# Changes to a nanobody against the Sinirhodobacter nucleotidyltransferase

The surface covered here mixes grease and charge. On the target, a nucleotidyltransferase from Sinirhodobacter, a helix offers L60 and F61, with Q67 and E71 further along. Beside it lie a strand carrying D79 and V80 and another helical stretch with R84 and D85. The binder is a nanobody, and every structure and ranking on this page is a computational prediction, not a laboratory measurement.

Target sequence: MGDVPEKPSQALMQGRHVIRQLVAQHRASNPRVFGSVLRREDGEDSDLDILVDPMPQTTLFDLGGLQEALEEALDVRVDVRTPRDLPERVRYRVLSEAVPV

Starting nanobody: EVQLQESGGGLVQAGGSLRLSCAASGSIDDIYLMGWYRQAPGKQREVVAVINSYGIAEYVDSVKGRFTISRDNAKNTVYLQMNSLKPEDTAVYYCNVKDSFGGRRREWGKGTLVTVSS

A model of the two together, with the target as the first chain:
């Protein structure tokens, strides 16, 4: 059986396929990672920061359900965001830095 | 660490109204999503309503038209106005928040009990 990841970067490496599946199941697309995982600054208490593109019909409940499903599947804290939910002052930098799952 | 304090519950007759409050305090840098959840006896906790930092609110179908979520960003406080209450709304109500620099609190607080009598 697979090991329980100790931090978000391990969860990402082990769970890329499940992330893509859950994102599609919750009316979203284009999963990307950003934040401390990209800079290799993540620890056991860090969130796995996932950026997704919602569809026009995607609800906040879809996104909240996605976050809960990812946390359950990956056994790490997950923070799901959309480009609109990023603070304006950092939005362009995060969008340019984010790396596809 | 973020601390959440729910208040405003009570006993009310069917058709009545209640207003719930939840103040978030502690190590909070930026709260963008706030929400209300409830757990009825013998059931799992479910989402009731959420509101983002732009004021966009969404509700579970069973409460649409009856409940209104709102927030005061200056006070990091979320409210739930509950009108036309029904016995099936009886539950312990909890709030939760999501910020930019800390994880969501995994442990739920005590919540606030809402009892709707027929």
């Amino acid at each position: 059986m697979g090991d329980v990841p100790e931090k978000p970067s391990q969860a990402l490496m082990q769970g890329r396929h499940v992330i893509r599946q859950l994102v599609a199941q919750h009316r979203a697309s284009n999963p990307r990672v950003f934040g401390s995982v990209l800079r290799r600054e993540d620890g056991e208490d860090s969130d796995l920061d996932i950026l997704v593109d919602p569809m026009p019909q995607t609800t906040l409940f879809d996104l909240g359900g996605l976050q809960e499903a990812l946390e359950e599947a990956l056994d790490v804290r997950v923070d799901v965001r959309t480009p609109r939910d990023l603070p304006e002052r950092v939005r362009y930098r995060v969008l340019s830095e984010a790396v596809p799952v | 660490e973020v601390q959440l304090q729910e208040s405003g519950g009570g006993l009310v007759q069917a058709g009545g109204s209640l207003r719930l409050s939840c103040a978030a305090s502690g190590s909070i840098d930026d709260i963008y999503l706030m929400g209300w959840y409830r757990q009825a006896p013998g059931k799992q906790r479910e989402v009731v309503a959420v509101i983002n930092s732009y004021g966009i609110a969404e509700y579970v179908d069973s409460v649409k038209g009856r409940f209104t979520i709102s927030r005061d960003n200056a006070k990091n406080t979320v409210y739930l106005q509950m009108n036309s209450l029904k016995p099936e709304d009886t539950a312990v109500y909890y709030c939760n928040v999501k910020d930019s620099f800390g994880g969501r609190r995994r442990e739920w607080g005590k919540g606030t009990l809402v009892t709707v009598s027929s």

Numbers run sequentially along each chain as shown, so they are not a standard antibody numbering. In the starting design, V47 (framework) and V50 (CDR2) pack on the greasy patch, and E58 (CDR2) also hydrogen-bonds to its backbone. Y54 (CDR2) lies on R84, and Y32 (CDR1) packs on D85. In CDR3, K98 pairs with D79 and R104 with E71. This design is the first reference; a variant replaces it only by ranking better.

## D30E + Y54I + Y59N

This variant ranks worse than the starting design, which stays the reference. In the reference, Y54 packs on target R84 and its side chain hydrogen-bonds to the R84 backbone, while D30 (CDR1) and Y59 (CDR2) only graze P87 and F61. The variant has no reliably predicted pose, so its new contacts can't be read. Isoleucine has neither tyrosine's ring nor its hydroxyl, which may matter at 54, but the three changes are not separated.

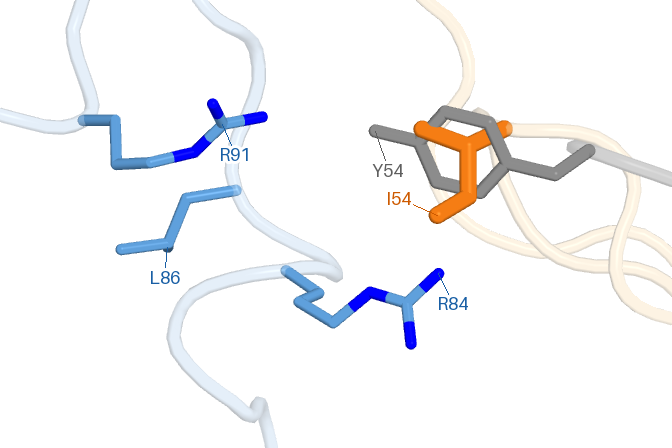
Close-up of Y54I near target residues R84, L86 and R91, with the old side chain gray, the new one orange and the target blue. Throughout, dashed lines are the polar contacts of just the one model drawn; the text goes by what most predictions agree on, which may be fewer bonds.

## Y59R + G102L + G103Y

Ranking worse, this variant leaves the reference as it was. Y59 lightly touches F61, and the CDR3 glycines G102 and G103 lie close to D47 without much contact. The model gives no dependable placement for the replacements. Large side chains in place of two glycines may crowd this part of CDR3, though Y59R could equally contribute.

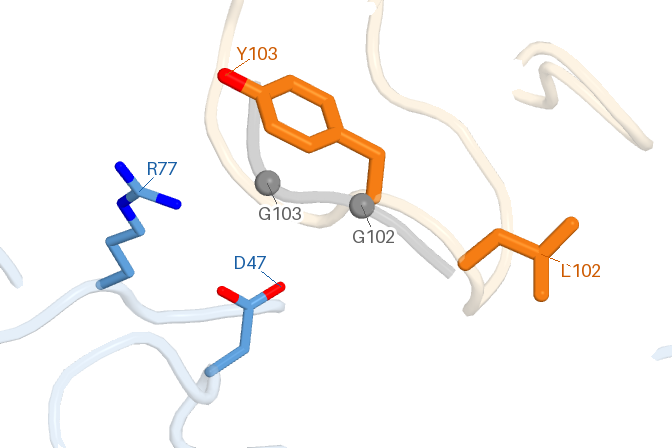
Close-up of G102L and G103Y, laid onto the reference's pose, near target residues D47 and R77.

## Y59S + G103V + R104G

Here too the variant ranks worse, and the starting design remains the reference. R104 (CDR3) forms a salt bridge with target E71 in the reference; glycine has no side chain to replace it. That loss is a plausible cost, but Y59S and G103V came along, and the predicted pose is too uncertain to show what any of them does.

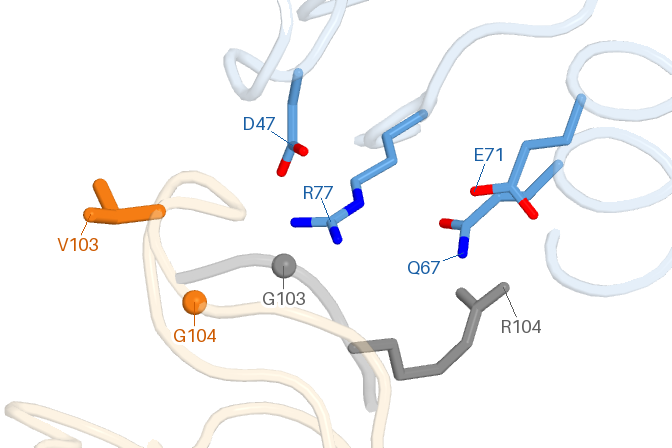
Close-up of G103V and R104G, laid onto the reference's pose, near target residues D47, Q67, E71 and R77.

## E58N + K98G + R104G

The variant ranks worse and is not carried forward. It alters three well-connected positions at once: E58, which packs on T59, L60 and F61 and hydrogen-bonds to the backbone of L60 and F61; K98, which pairs with D79 and hydrogen-bonds to Q67 and the V80 backbone; and R104, paired with E71. The pose is not trustworthy. Removing two positive side chains that face target acids probably hurts, but this trial can't judge E58N by itself.

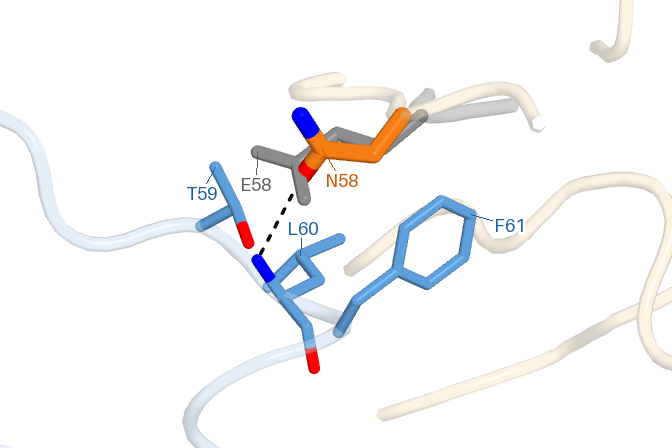
Close-up of E58N near target residues T59, L60 and F61.

## V50A + I56E + R104H

This variant ranks better and becomes the new reference, carrying all three changes. A50 still packs on L60 and F61 despite its smaller side chain. At position 56 (CDR2), isoleucine merely brushed L60, whereas E56 forms a salt bridge with R84. H104 loses the pairing with E71 and finds no lasting partner. Backbone hydrogen bonds from E58 to F61 and from K98 to V80 also disappear. The new opposite-charge pair at R84 is a likely benefit, but the gain belongs to the set.

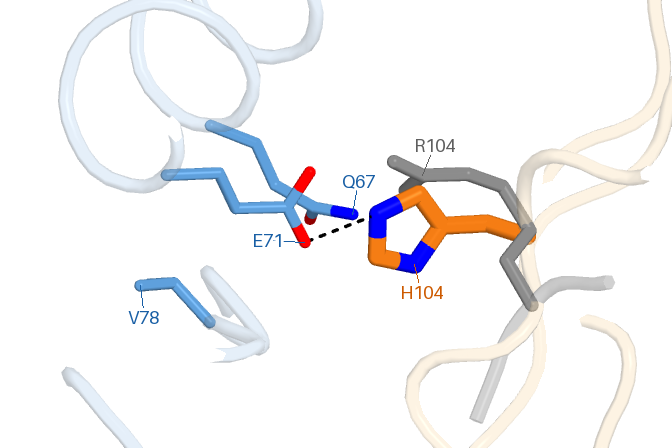
Close-up of R104H near target residues Q67, E71 and V78.

## E58H + S100R

Against the new reference, this variant ranks far worse, so neither change is kept. E58 packs on T59, L60 and F61 and hydrogen-bonds to the L60 backbone; S100 (CDR3) hydrogen-bonds to R81. No credible pose comes back for the variant. Arginine at 100 would bring a positive charge towards the positive R81, a plausible problem, but E58H may share the blame.

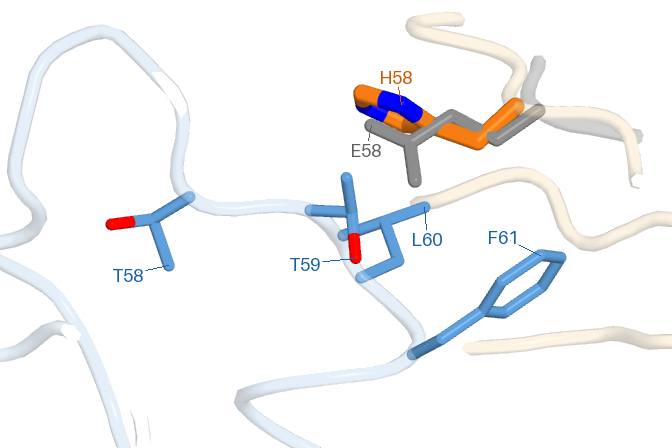
Close-up of E58H near target residues T58, T59, L60 and F61.

## G102E

On its own, this change ranks about the same, and the reference keeps G102. The glycine makes only slight contact with D47 and R77, and the glutamate settles on no target residue. With little lost and nothing firm gained, an even result is unsurprising.

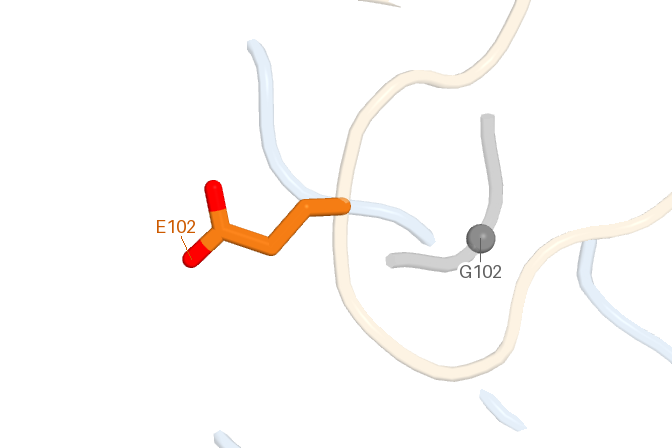
Close-up of G102E, with the old binder laid onto the new pose and no target residue close enough to be drawn.

## Y32E

This single change also ranks level with the reference, which keeps Y32. The tyrosine hydrogen-bonds to D79 and the V80 backbone and packs on R81 and D85. E32 retains only the packing on D85, and sits there with the same negative charge. Meanwhile K98 regains a hydrogen bond to the V80 backbone, though it now lies near the like-charged R81. These gains and losses may roughly cancel.

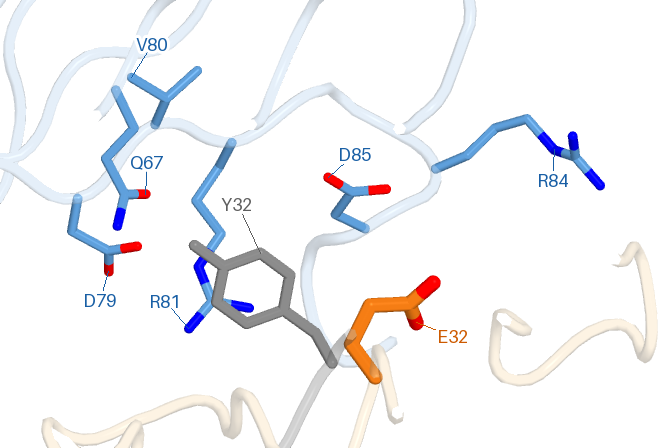
Close-up of Y32E near target residues Q67, D79, V80, R81, R84 and D85.

## E58V + K98D

The variant ranks far worse and is dropped. Valine can't make the side-chain hydrogen bond that E58 gives the L60 backbone. K98 only grazes Q67 in the current reference, but aspartate would put a negative charge in a region that includes D79. Either could be harmful; without a dependable pose, the trial does not say which dominates.

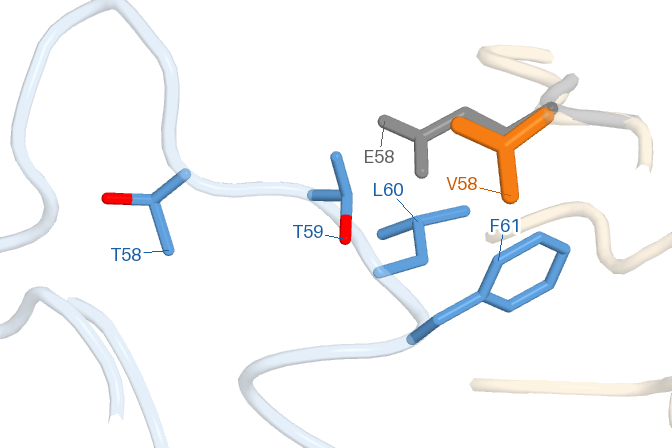
Close-up of E58V, laid onto the reference's pose, near target residues T58, T59, L60 and F61.

## Y54S + Y59N + H104F

Again the variant ranks far worse, and the reference stands. Y54 packs on R84 and bonds to its backbone, Y59 lightly touches F61, and H104 has no settled contact. The prediction offers no firm pose for the replacements. Serine is much smaller than tyrosine and lacks its ring, so lost packing on R84 is a reasonable suspicion, not a proven cause.

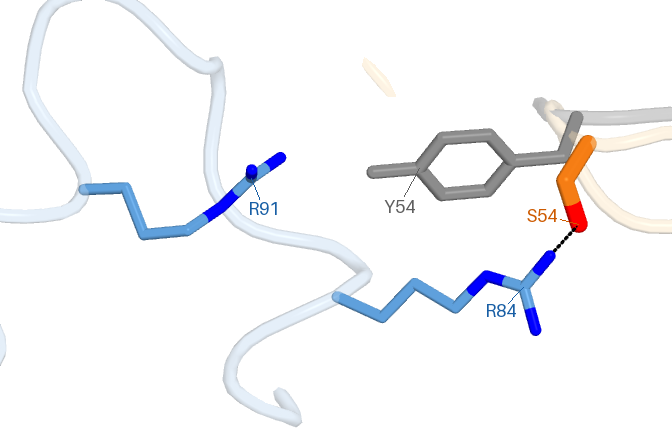
Close-up of Y54S near target residues R84 and R91.

## N52L + E56D

This variant ranks far worse, leaving N52 and E56 in the reference. N52 (CDR2) packs on L60, and E56 holds its salt bridge with R84. Aspartate keeps the charge but is shorter, so it may reach R84 less well. Leucine might seem suited to a greasy neighbor, yet the pose is unreliable and the contacts don't explain the size of the drop.

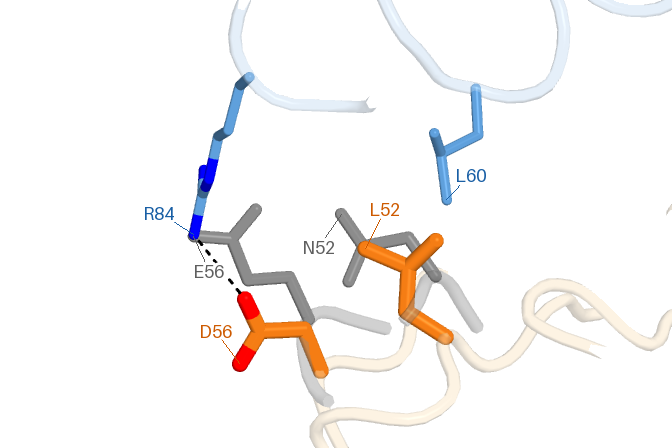
Close-up of N52L and E56D near target residues L60 and R84.

## Y32H + Y54R + K98L

The variant ranks worse, and none of its changes is adopted. This time the pose can be read. H32 still packs on R81 and D85 and hydrogen-bonds to D85. R54 keeps both contacts with R84 and adds a salt bridge with D85, but places like charges together at R84. L98 barely meets G64 and Q67, while neighboring D99 packs on Q67 and comes near the like-charged D79. Those two clashes of charge may outweigh the new pairing.

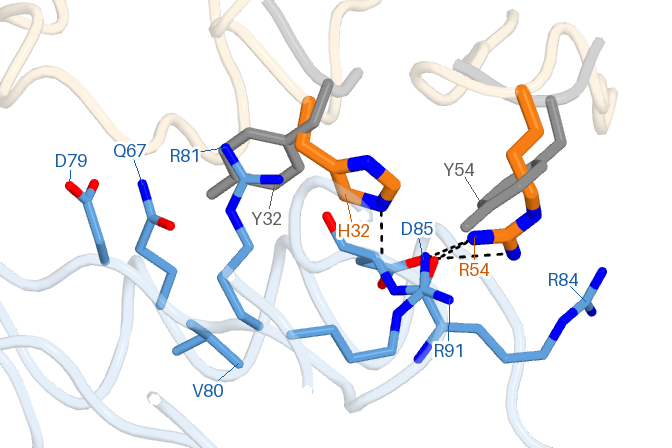
Close-up of Y32H and Y54R near target residues Q67, D79, V80, R81, R84, D85 and R91.

## Y54E

Tested alone, this change ranks far worse, so Y54 stays. The tyrosine packs on R84 and hydrogen-bonds to its backbone. Glutamate could in principle attract R84, but no convincing pose supports that. Loss of the aromatic ring is the likelier reason, and here no other change clouds the result.

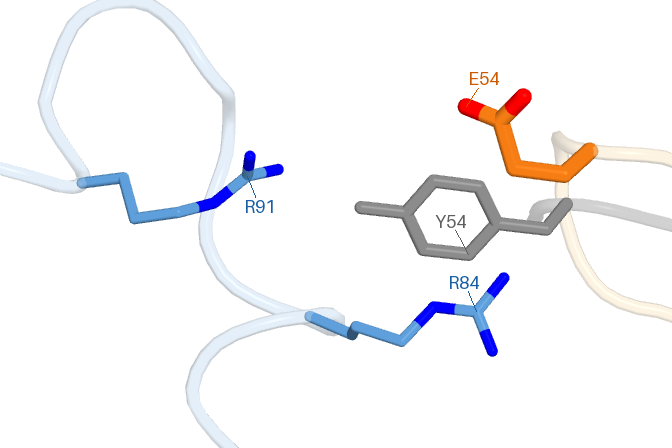
Close-up of Y54E near target residues R84 and R91.

## Y32R + G102M

This variant ranks worse and the reference is unchanged. R32 forms salt bridges with D79 and D85 and still packs on R81 and D85, but it also brings like charge to R81. M102 loses the glycine's faint contacts, while K98 gains a hydrogen bond to the V80 backbone. Repulsion at R81 may contribute; otherwise the contacts explain little, and the two changes remain unseparated.

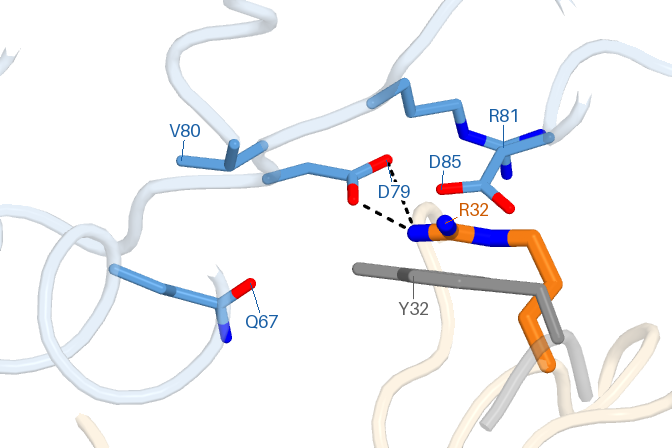
Close-up of Y32R near target residues Q67, D79, V80, R81 and D85.

## E58N + G102E

The variant ranks better, and both changes enter the reference. N58 preserves the packing on T59, L60 and F61 and the hydrogen bond to the L60 backbone, now without a negative charge. E102 hydrogen-bonds to S36, while Y54 loses its bond to the R84 backbone. Since G102E alone made no difference against the same reference, E58N, or the pairing of the two, probably supplies the gain.

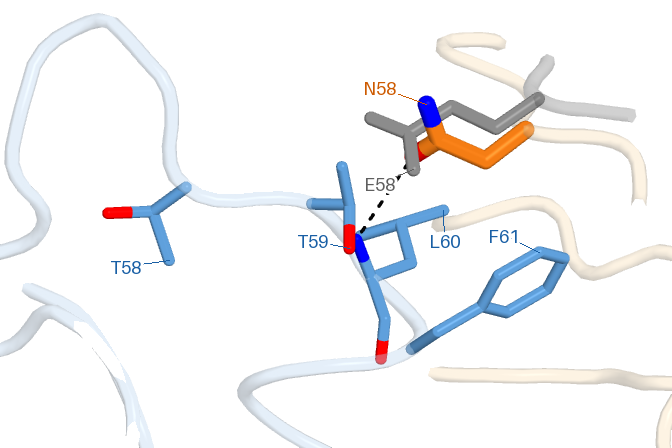
Close-up of E58N near target residues T58, T59, L60 and F61.

## S100G

This single change ranks better and is carried forward. S100 hydrogen-bonded to R81 through its side chain; G100 does so through its backbone. Nearby, F101 now packs on F34, P87 and V90, while K98 loses its packing on Q67. The extra greasy contact around F101 likely accounts for the improvement.

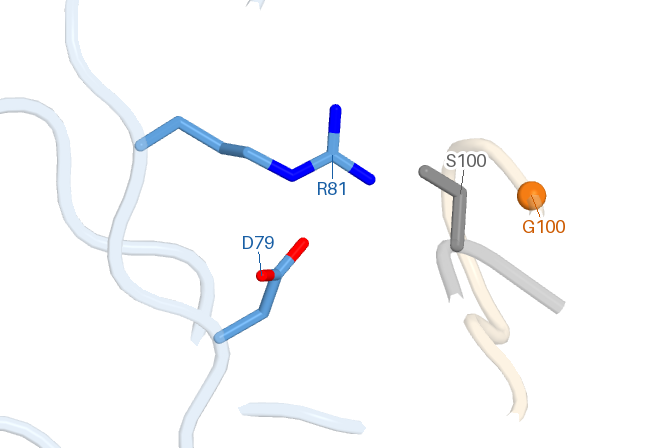
Close-up of S100G near target residues D79 and R81.

## Y32Q + H104M

The variant ranks better, making it the new reference. Q32 swaps the tyrosine's hydrogen bond to D79 for one to D85, and packs on both R81 and D85. M104 keeps the backbone hydrogen bonds to D47 and R77 and packs on D79, but gives up the histidine's side-chain bond to D47. K98 regains its salt bridge with D79 and its bond to the V80 backbone. Elsewhere, D29 loses a salt bridge with R89, F101 its packing on V94, and R106 a bond to the V78 backbone. The restored K98 pairing may help, but credit stays with the pair of changes.

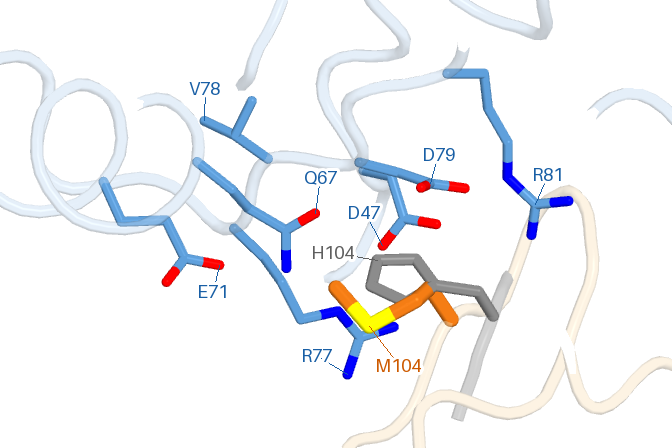
Close-up of H104M near target residues D47, Q67, E71, R77, V78, D79 and R81.

## The best design

This last variant is the overall best, and ranks far better than the starting design. It carries Y32Q + V50A + I56E + E58N + S100G + G102E + R104M, with a confidently predicted interface.

Final nanobody: EVQLQESGGGLVQAGGSLRLSCAASGSIDDIQLMGWYRQAPGKQREVVAAINSYGEANYVDSVKGRFTISRDNAKNTVYLQMNSLKPEDTAVYYCNVKDGFEGMRREWGKGTLVTVSS

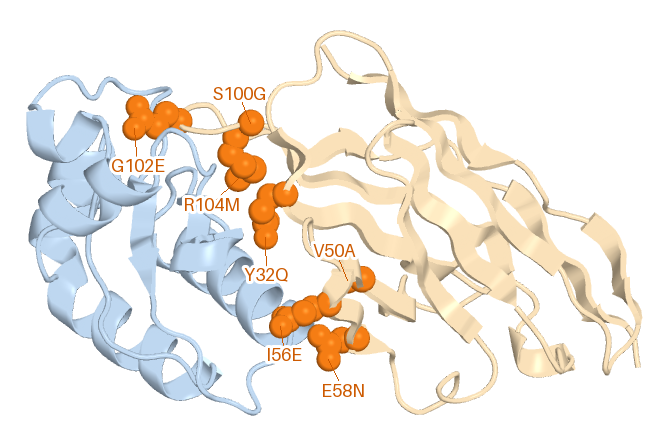
The whole final complex, with the target pale blue, the binder pale orange and the side chains that differ from the start shown as orange spheres.

## What this target wants from a binder

The predictions favor a compact CDR2 on the greasy patch. V47, A50 and N52 cover L60 and F61, and position 58 needs a polar side chain that can both pack there and bond to the L60 backbone. Asparagine does this in the best design; valine and histidine came with large drops, though never alone.

Position 54 favors tyrosine against R84. Every replacement tried ranks worse, and glutamate does so by itself. At 98, lysine suits D79; glycine, aspartate and leucine all appear in losing variants, always in company.

CDR3 seems to want glycine at 100, leaving F101 to pack on F34, P87 and V90. Glycine at 103 also looks worth keeping, as its backbone bonds to D47 in the final model, but its replacements were never tested alone. Position 102 tolerates glutamate, which in the final model pairs with R39. Position 104 does not need its original arginine: methionine serves in the best design.

At 32, a neutral polar glutamine fits between R81 and D85, while glutamate merely breaks even. The general caution is to check both neighbors before adding charge: on this surface acids and arginines sit side by side, so a side chain that pairs with one may repel the next.